The patch of the target that the binder covers is mostly an exposed strand surface, rich in aromatic side chains and ringed by arginines, with a few polar loop residues at its edge. The target is a cold shock domain-containing protein from Actinomycetes. Domains of this family are small β-barrels, best known for binding single-stranded nucleic acids. The binder is a nanobody, a single antibody domain that reaches its target mainly through three loops, CDR1, CDR2 and CDR3. Both chains are numbered sequentially from their first residue. All structures and effects described here were computed by modelling and scoring the interface; none was measured in an experiment.

Target sequence: MPARGGEGVVARYDADRGFGFITPDAGGDDLFLHVSVIVGSESLEKGDRVRYKVRQSDRGPQADRVERL

Starting nanobody sequence: EVQLVESGGGLVQPGGSLRLSCAASGRTSDVAVSGWFRQAPGKGRELVASINNDLDRTYYPDSVEGRFTISRDNAKRMVYLQMNSLRAEDTAVYYCAALEVTRSGNYYEYWGQGTQVTVSS

Predicted structure:
């Protein structure tokens, strides 16, 4: 099955600690992102528009393959 | 709540290796990310290794990529940092950290007390 994806806006990103959250354009809860899933070497900051995939986990969905637009 | 205790620090020669250990206790099943940070004298705390416990993906900054490896043993509730090819600039206090993340976007950070690593001739 293909992974679900979407677009959204970075709600917060803590570059020193390597994690953040995305507000999906489609709505719903903010989506956790870990620095390991950011495509490329560029950091993120609040307000960036991103494309992402959704990966499910025991704690619920989180972002994967996050790309700054 | 999560409690973390680091061990394995010490004095090592340049080019040497050390393995740091982080023993976790408390409610560790909710930890989404485990990581290692370091703080050298007069500098800020910097991330040196991080693992997403759900995805089994790791992150390393360029300064340690290829030399440091984070790993974990869930049965023993341990997180490790293998440090190879150590350099004088790796001298720092190393901290183990855990991040609990809620569905509403709240998070809680837990830190160990730190363990000193000194790389010197």
């Amino acid at each position: 099955m293909p992974a679900r994806g979407g677009e959204g806006v970075v709600a917060r990103y803590d570059a020193d600690r390597g994690f953040g959250f995305i507000t999906p354009d489609a709505g719903g809860d903010d989506l956790f992102l870990h620095v390991s899933v950011i495509v490329g070497s560029e950091s993120l900051e609040k307000g960036d528009r991103v494309r992402y995939k959704v990966r499910q986990s025991d704690r619920g969905p989180q972002a994967d393959r996050v790309e700054r637009l | 709540e999560v409690q973390l205790v680091e061990s394995g620090g010490g004095l090592v020669q340049p080019g040497g290796s050390l393995r740091l250990s982080c023993a976790a206790s408390g409610r560790t099943s909710d930890v989404a990310v485990s990581g290692w940070f370091r703080q050298a004298p007069g500098k800020g705390r910097e991330l040196v290794a991080s693992i997403n416990n759900d995805l089994d993906r790791t992150y390393y900054p360029d300064s340690v990529e290829g030399r440091f490896t984070i790993s974990r043993d869930n049965a023993k509730r341990m997180v490790y940092l293998q440090m190879n090819s150590l350099r004088a600039e790796d001298t720092a206090v190393y901290y183990c950290a855990a991040l609990e993340v809620t569905r509403s976007g709240n998070y809680y950070e837990y830190w160990g007390q730190g363990t000193q690593v000194t790389v010197s001739s």

In the starting model, L99, V101 and Y107 of CDR3 covered the target's F19, F21 and F32. V33 of CDR1 sat on the target's F32 and H34. In CDR2, S50 and N52 met H34, L55 lay on R55 and Q62, and D54 formed a salt bridge with R59. At the far edge, E109 of CDR3 paired with the target's R17. This design was the first baseline, and each mutant was compared with the baseline of its moment.

The first mutant combined D30G and V33D, both in CDR1, and was predicted to bind much worse. Residue 30 only grazed the target's R59 before and after. V33 had rested on F32 and H34, whereas D33 kept only H34, although the neighboring A32 picked up contact with F32. A likely reason is that a charged aspartate is a poor partner for the greasy ring of F32. The baseline stayed unchanged.

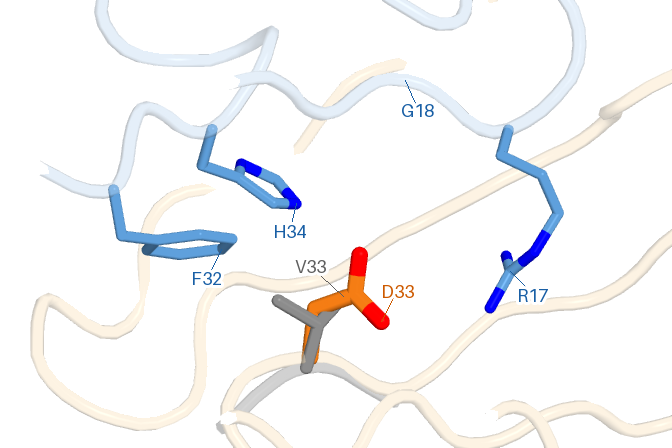
Close-up of the V33D mutation near the target's R17, G18, F32 and H34, with the old side chain in gray, the new one in orange and the target's residues in blue. These views use one predicted model apiece and draw its polar contacts as dashes; the text follows the consensus of the predictions, so the two can differ.

Next, N52L in CDR2 was paired with R103Y in CDR3, and the prediction hardly moved. N52 had touched H34 and hydrogen-bonded to Q62; L52 kept H34 but lost the hydrogen bond. Y103 settled against the target's R59, G60 and P61, where R103 had made only glancing contact. Meanwhile the binder's D54 lost its salt bridge with R59 and its other contacts. Gains and losses may simply have offset each other. The baseline was kept.

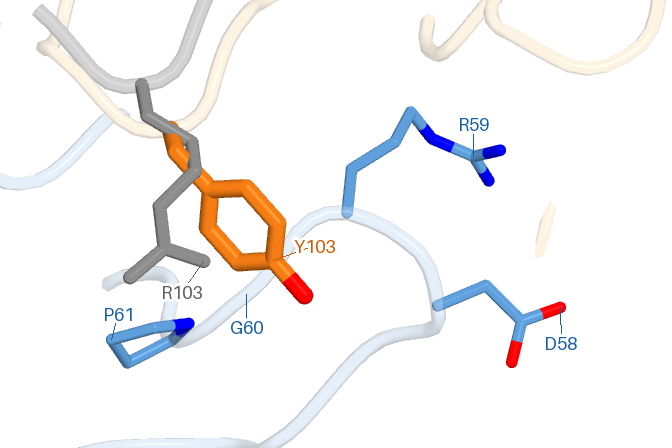
Close-up of the R103Y mutation near the target's D58, R59, G60 and P61.

The mutant with V33G in CDR1 and L55I in CDR2 came out far behind the baseline in the prediction. V33 had covered F32 and H34, and L55 had covered R55 and Q62. The model could not place the mutant reliably, so its new contacts cannot be read. Glycine has no side chain to replace what V33 offered, which may be part of the loss; the share due to L55I is unknown. Neither mutation was carried forward.

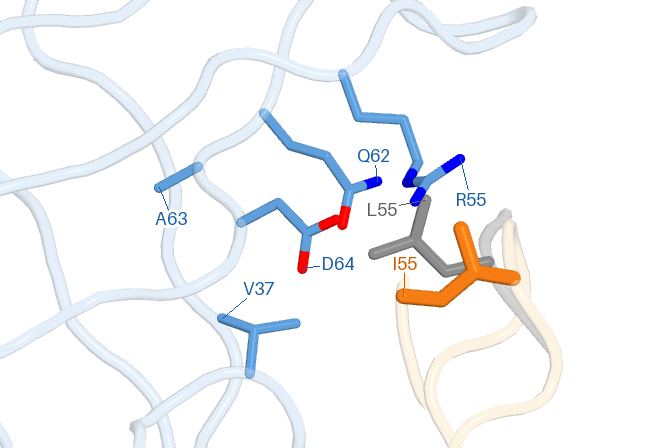
Close-up of the L55I mutation near the target's V37, R55, Q62, A63 and D64.

D30E, N52G and L55P were then introduced together, and the combination was computed to be strongly unfavorable. D30 had contributed little, but N52 had supplied contact with H34 and a hydrogen bond to Q62, and L55 had covered R55 and Q62. Again the modelled position was not trustworthy. A plausible reason is that G52 lacks the polar side chain that had reached H34 and Q62. The baseline remained as it was.

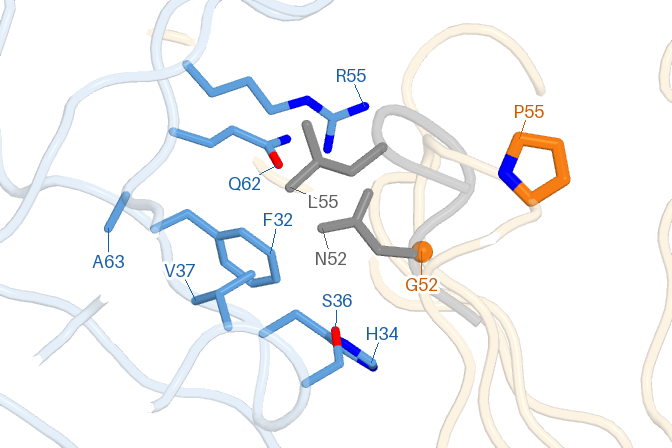
Close-up of the N52G and L55P mutations near the target's F32, H34, S36, V37, R55, Q62 and A63.

A mutant carrying S50L and R57S in CDR2 and G105A in CDR3 was predicted to impair binding severely. S50 had hydrogen-bonded to H34, while L50 merely lay against it. R57 had paired with the target's D64 but also sat near R55, a like charge; S57 hydrogen-bonded to S36 instead. A105 gained contact with F21 and a backbone hydrogen bond to R12. Those gains did not rescue the mutant, perhaps because leucine gave up a polar contact at H34. The baseline did not change.

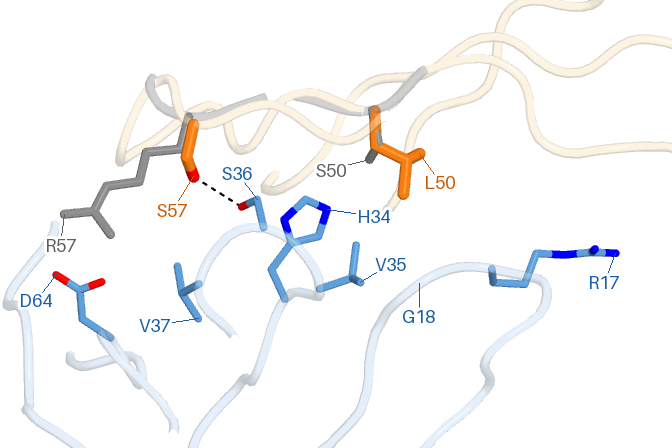
Close-up of the R57S and S50L mutations near the target's R17, G18, H34, V35, S36, V37 and D64.

V33Q, L55F and R57A made up the following mutant, which came out ahead in the prediction. The Q33 side chain hydrogen-bonded to the backbone of R17 and also touched F19, F32 and H34. F55 covered R55, Q56, S57 and Q62, a wider area than L55 had. A57 gave up the salt bridge with D64, but also removed a positive charge from beside R55. The larger aromatic ring at 55 probably helped, though the three mutations were never separated. All three entered the new baseline.

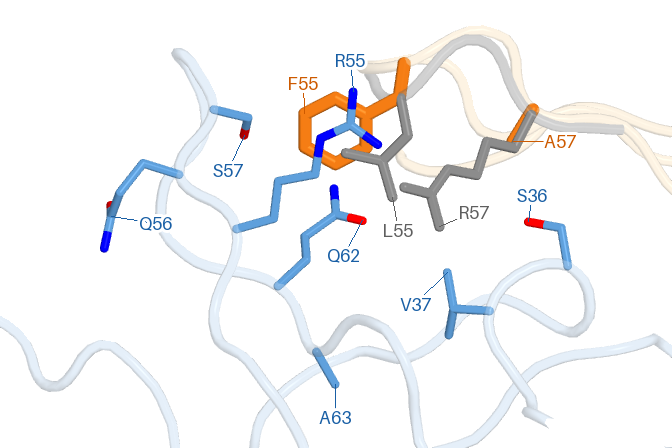
Close-up of the L55F and R57A mutations near the target's S36, V37, R55, Q56, S57, Q62 and A63.

With F55Y and R103N, the mutant was predicted to bind worse than this baseline. Y55 stayed on R55, reached V37 and hydrogen-bonded to Q62, but no longer touched Q56 or S57. Residue 103 only brushed the target's D29 in either form. One reading is that the added hydroxyl group drew the ring away from part of the surface F55 had covered. F55 and R103 were retained.

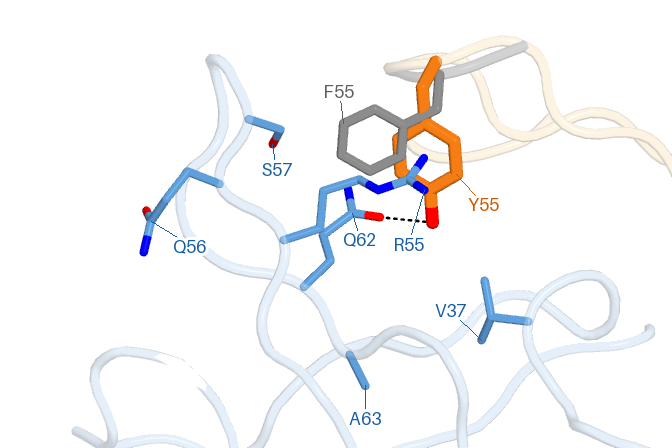
Close-up of the F55Y mutation near the target's V37, R55, Q56, S57, Q62 and A63.

S50R and L99R placed two arginines in the binder, and the pair was computed to be highly unfavorable. S50 had hydrogen-bonded to H34, and L99 had nestled against F19 and F32. No dependable arrangement emerged for the mutant. Placing a positive charge where a greasy leucine had met two aromatic rings is a likely source of trouble. The baseline kept S50 and L99.

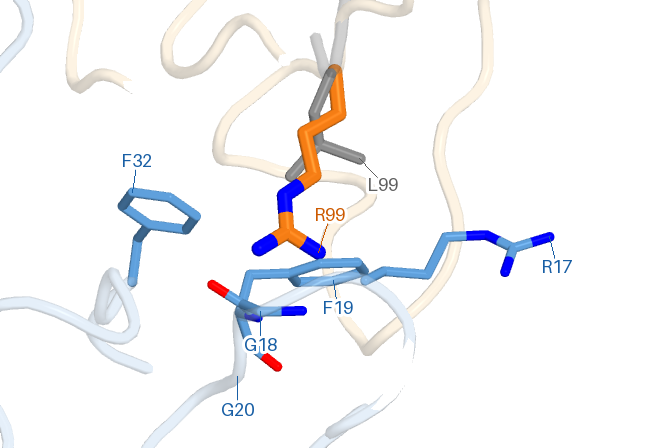
Close-up of the L99R mutation, laid onto the earlier design's pose, near the target's R17, G18, F19, G20 and F32.

The mutant joining D54T in CDR2 with Y107E in CDR3 was predicted to be much the weaker binder. D54 had bridged to R59, hydrogen-bonded to Q62 and touched S57. Y107 had covered R12, F19 and F21, with a hydrogen bond to R12. The mutant's placement was too uncertain to show what replaced these contacts. Threonine carries no charge to answer R59, which may explain some of the drop. Both original residues stayed.

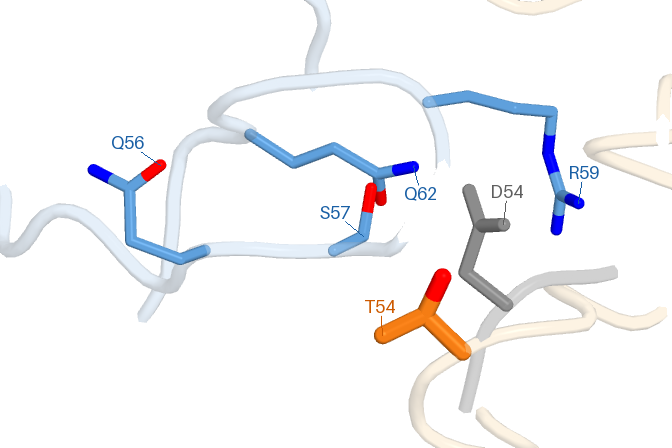
Close-up of the D54T mutation near the target's Q56, S57, R59 and Q62.

F55L, tried alongside G105S, fell behind the baseline in the prediction. L55 kept only R55 of the four target residues that F55 had covered. S105 gained contact with F21 and the target's D30, and the binder's D54 also leaned on Q62. The smaller, non-aromatic leucine probably covered too little surface, although G105S may have contributed. F55 and G105 were kept.

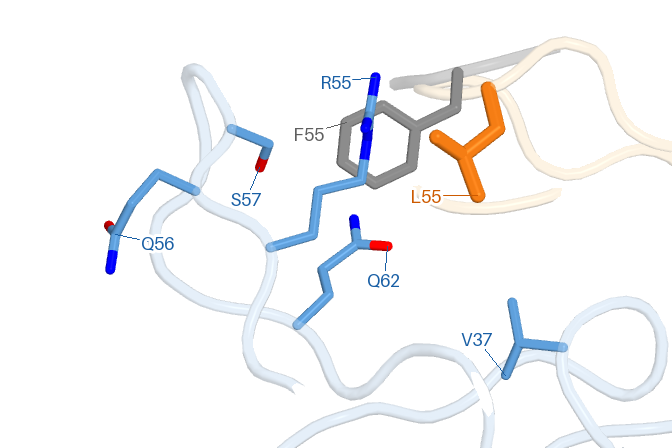
Close-up of the F55L mutation near the target's V37, R55, Q56, S57 and Q62.

For the mutant with S50D and N52Q, the computed effect was again heavily unfavorable. S50 had hydrogen-bonded to H34; N52 had touched H34 and hydrogen-bonded to Q62. Because the new side chains could not be located with confidence, the contacts do not show which change mattered, or why. The baseline stood.

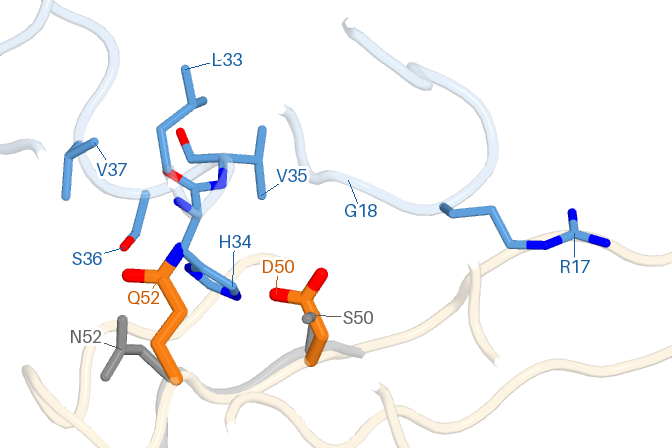
Close-up of the N52Q and S50D mutations, laid onto the earlier design's pose, near the target's R17, G18, L33, H34, V35, S36 and V37.

D56G in CDR2 and Y107F in CDR3 formed a mutant that was predicted to improve binding. Residue 56 had no steady contact with the target in either form. F107 stayed on R12, F19 and F21 but lost the hydrogen bond to R12, and Q33 let go of F32. On contacts alone this looks like a small loss, so they do not explain the gain. Both mutations joined the baseline.

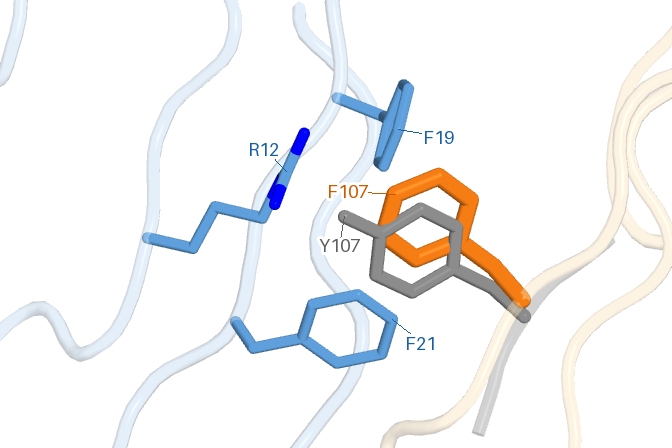
Close-up of the Y107F mutation near the target's R12, F19 and F21.

When F55L returned, this time with L99G, the mutant was predicted to bind far worse. F55 had covered R55, Q56, S57 and Q62, while L99 had filled the space against F19 and F32. The modelled complex was too unsure for its contacts to be trusted. Glycine offers no side chain to cover those two aromatic rings, a probable cause of at least part of the fall. The baseline was untouched.

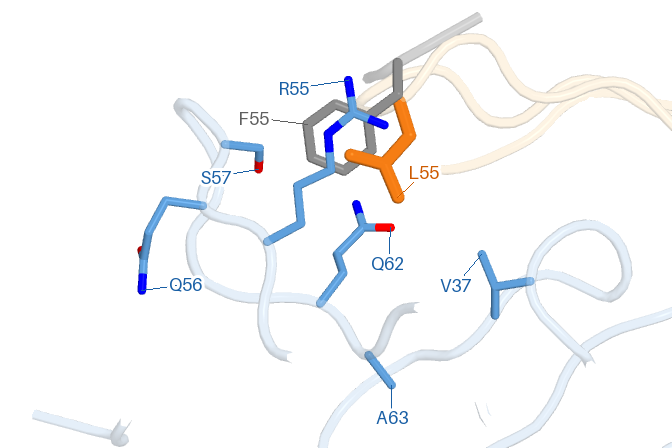
Close-up of the F55L mutation, laid onto the earlier design's pose, near the target's V37, R55, Q56, S57, Q62 and A63.

F107Y and E109F, both in CDR3, came out ahead of the baseline in the prediction. Y107 lay on R12, F19 and F21, just as F107 had. E109 had paired its negative charge with the target's R17; F109 gave up that salt bridge but still lay against R17. An aromatic ring can sit well on an arginine side chain, which may have compensated. Both mutations were adopted, restoring tyrosine at 107.

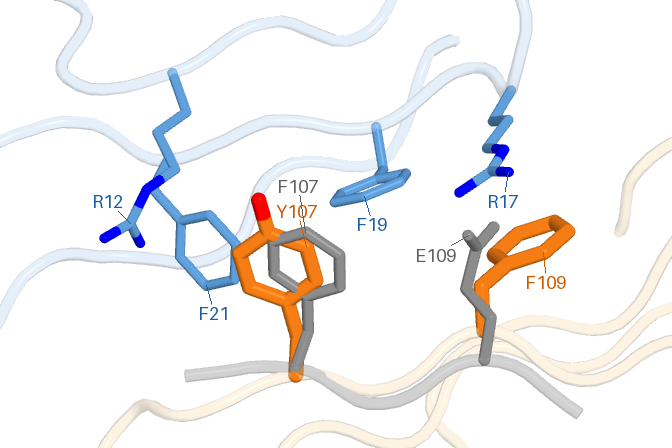
Close-up of the F107Y and E109F mutations near the target's R12, R17, F19 and F21.

S29N, F55W and L99M together were predicted to impair binding greatly. N29, like S29, only skimmed R59. W55 kept R55 and Q62 but lost Q56 and S57, while M99 held F19 and F32 and added F21. These modest shifts do not account for so large a drop. The baseline kept all three original residues.

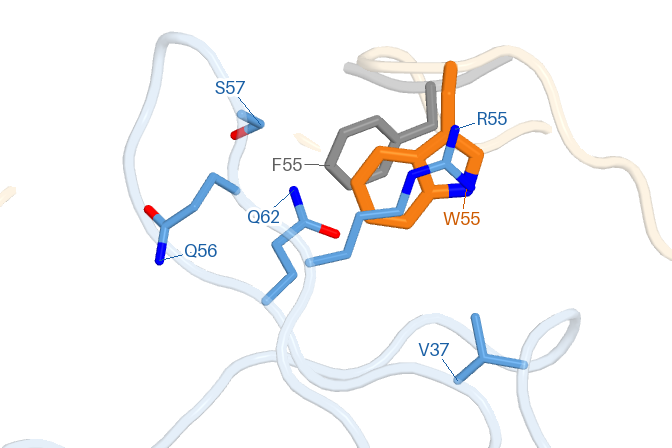
Close-up of the F55W mutation near the target's V37, R55, Q56, S57 and Q62.

A mutant with A32M and Q33M in CDR1 and Y59L in CDR2 was computed to be very unfavorable. M32 spread from F32 onto R59 and Q62, and L59 touched S36 as well as V35. M33 touched F19 and H34 but lost the hydrogen bond that Q33 had made to the backbone of R17. Methionine's side chain is a poor substitute for glutamine's in hydrogen bonding, which may have outweighed the added contact. None of the three was kept.

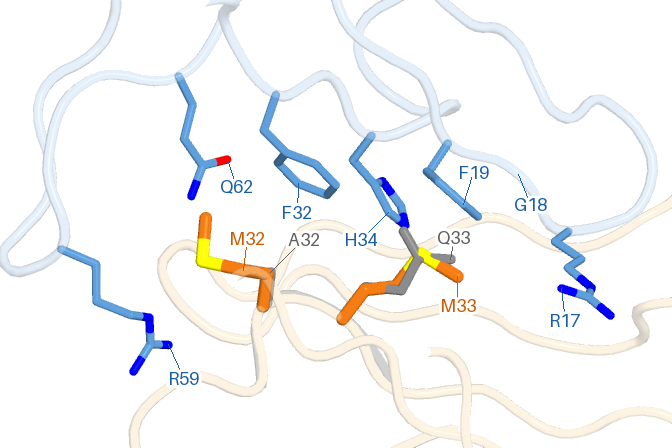
Close-up of the Q33M and A32M mutations near the target's R17, G18, F19, F32, H34, R59 and Q62.

L99I and Y107W, both in CDR3, left the mutant far behind in the prediction. I99 held F19 but lost F32, while W107 touched the same R12, F19 and F21 as Y107. The lost cover over F32 is one likely factor, though the bulkier tryptophan cannot be cleared. L99 and Y107 stayed in the baseline.

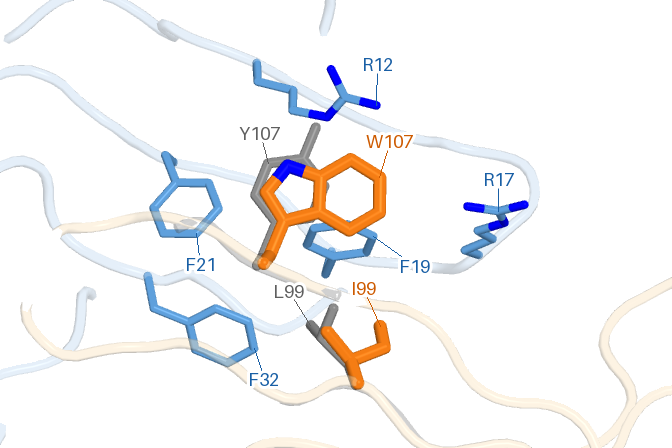
Close-up of the Y107W and L99I mutations near the target's R12, R17, F19, F21 and F32.

D30T in CDR1 and I51P in CDR2 were predicted to make binding much worse. Both original residues had sat at the margin of the interface, D30 grazing R59 and I51 grazing H34. The mutant could not be positioned reliably, and such slight contacts do not explain the size of the loss. The baseline was left as it stood.

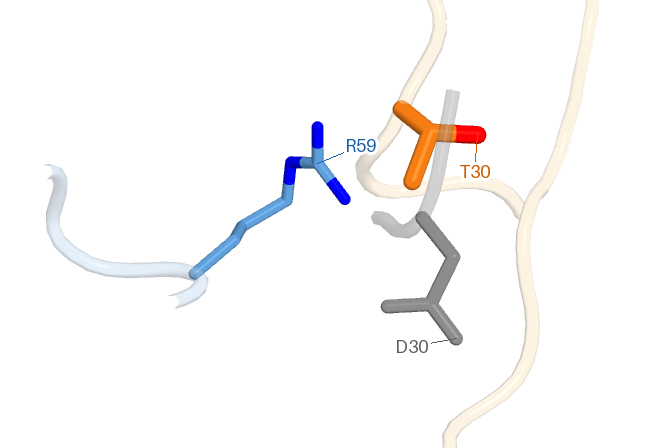
Close-up of the D30T mutation, laid onto the earlier design's pose, near the target's R59.

That baseline was the best design overall, and it was predicted to bind far better than the starting nanobody. It carried V33Q, L55F, D56G, R57A and E109F, with Y107 as at the start.

Best nanobody sequence: EVQLVESGGGLVQPGGSLRLSCAASGRTSDVAQSGWFRQAPGKGRELVASINNDFGATYYPDSVEGRFTISRDNAKRMVYLQMNSLRAEDTAVYYCAALEVTRSGNYYFYWGQGTQVTVSS

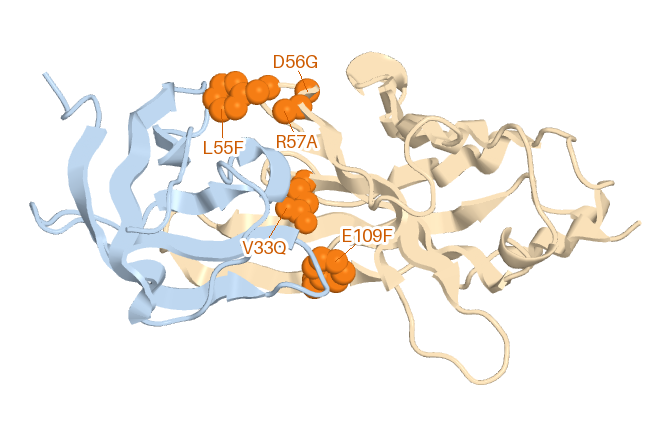
The whole complex, with the target in pale blue, the binder in pale orange and the side chains that differ from the start shown as orange spheres.

Taken together, the predictions favor a binder that covers the target's aromatic strands with well-sized greasy side chains and meets its polar rim with matching ones. At binder position 99, leucine suited F19 and F32; arginine, glycine, methionine and isoleucine all appeared in much worse mutants, though never alone. At 107, an aromatic ring over R12, F19 and F21 was favored. Tyrosine and phenylalanine each featured in an improvement, so the hydroxyl was not clearly decisive, while mutants with glutamate or tryptophan there fell far behind.

In CDR2, position 55 favored phenylalanine, since mutants bringing in leucine, tyrosine or tryptophan in its place all lost ground. Serine at 50 and aspartate at 54 are best kept, the latter to answer the positive R59. Asparagine at 52 looks safest, though leucine there was tolerated alongside R103Y. At 33, glutamine was favored for reaching both the backbone of R17 and the strand surface; aspartate, glycine and methionine went with large losses. At 109, phenylalanine against R17 accompanied a gain even without the salt bridge.

The things to avoid are charge against the aromatic strands, glycine where a side chain provides cover, and the assumption that more contacts mean better binding. Because every mutant combined mutations, these preferences are strong hints about positions rather than proof about single residues.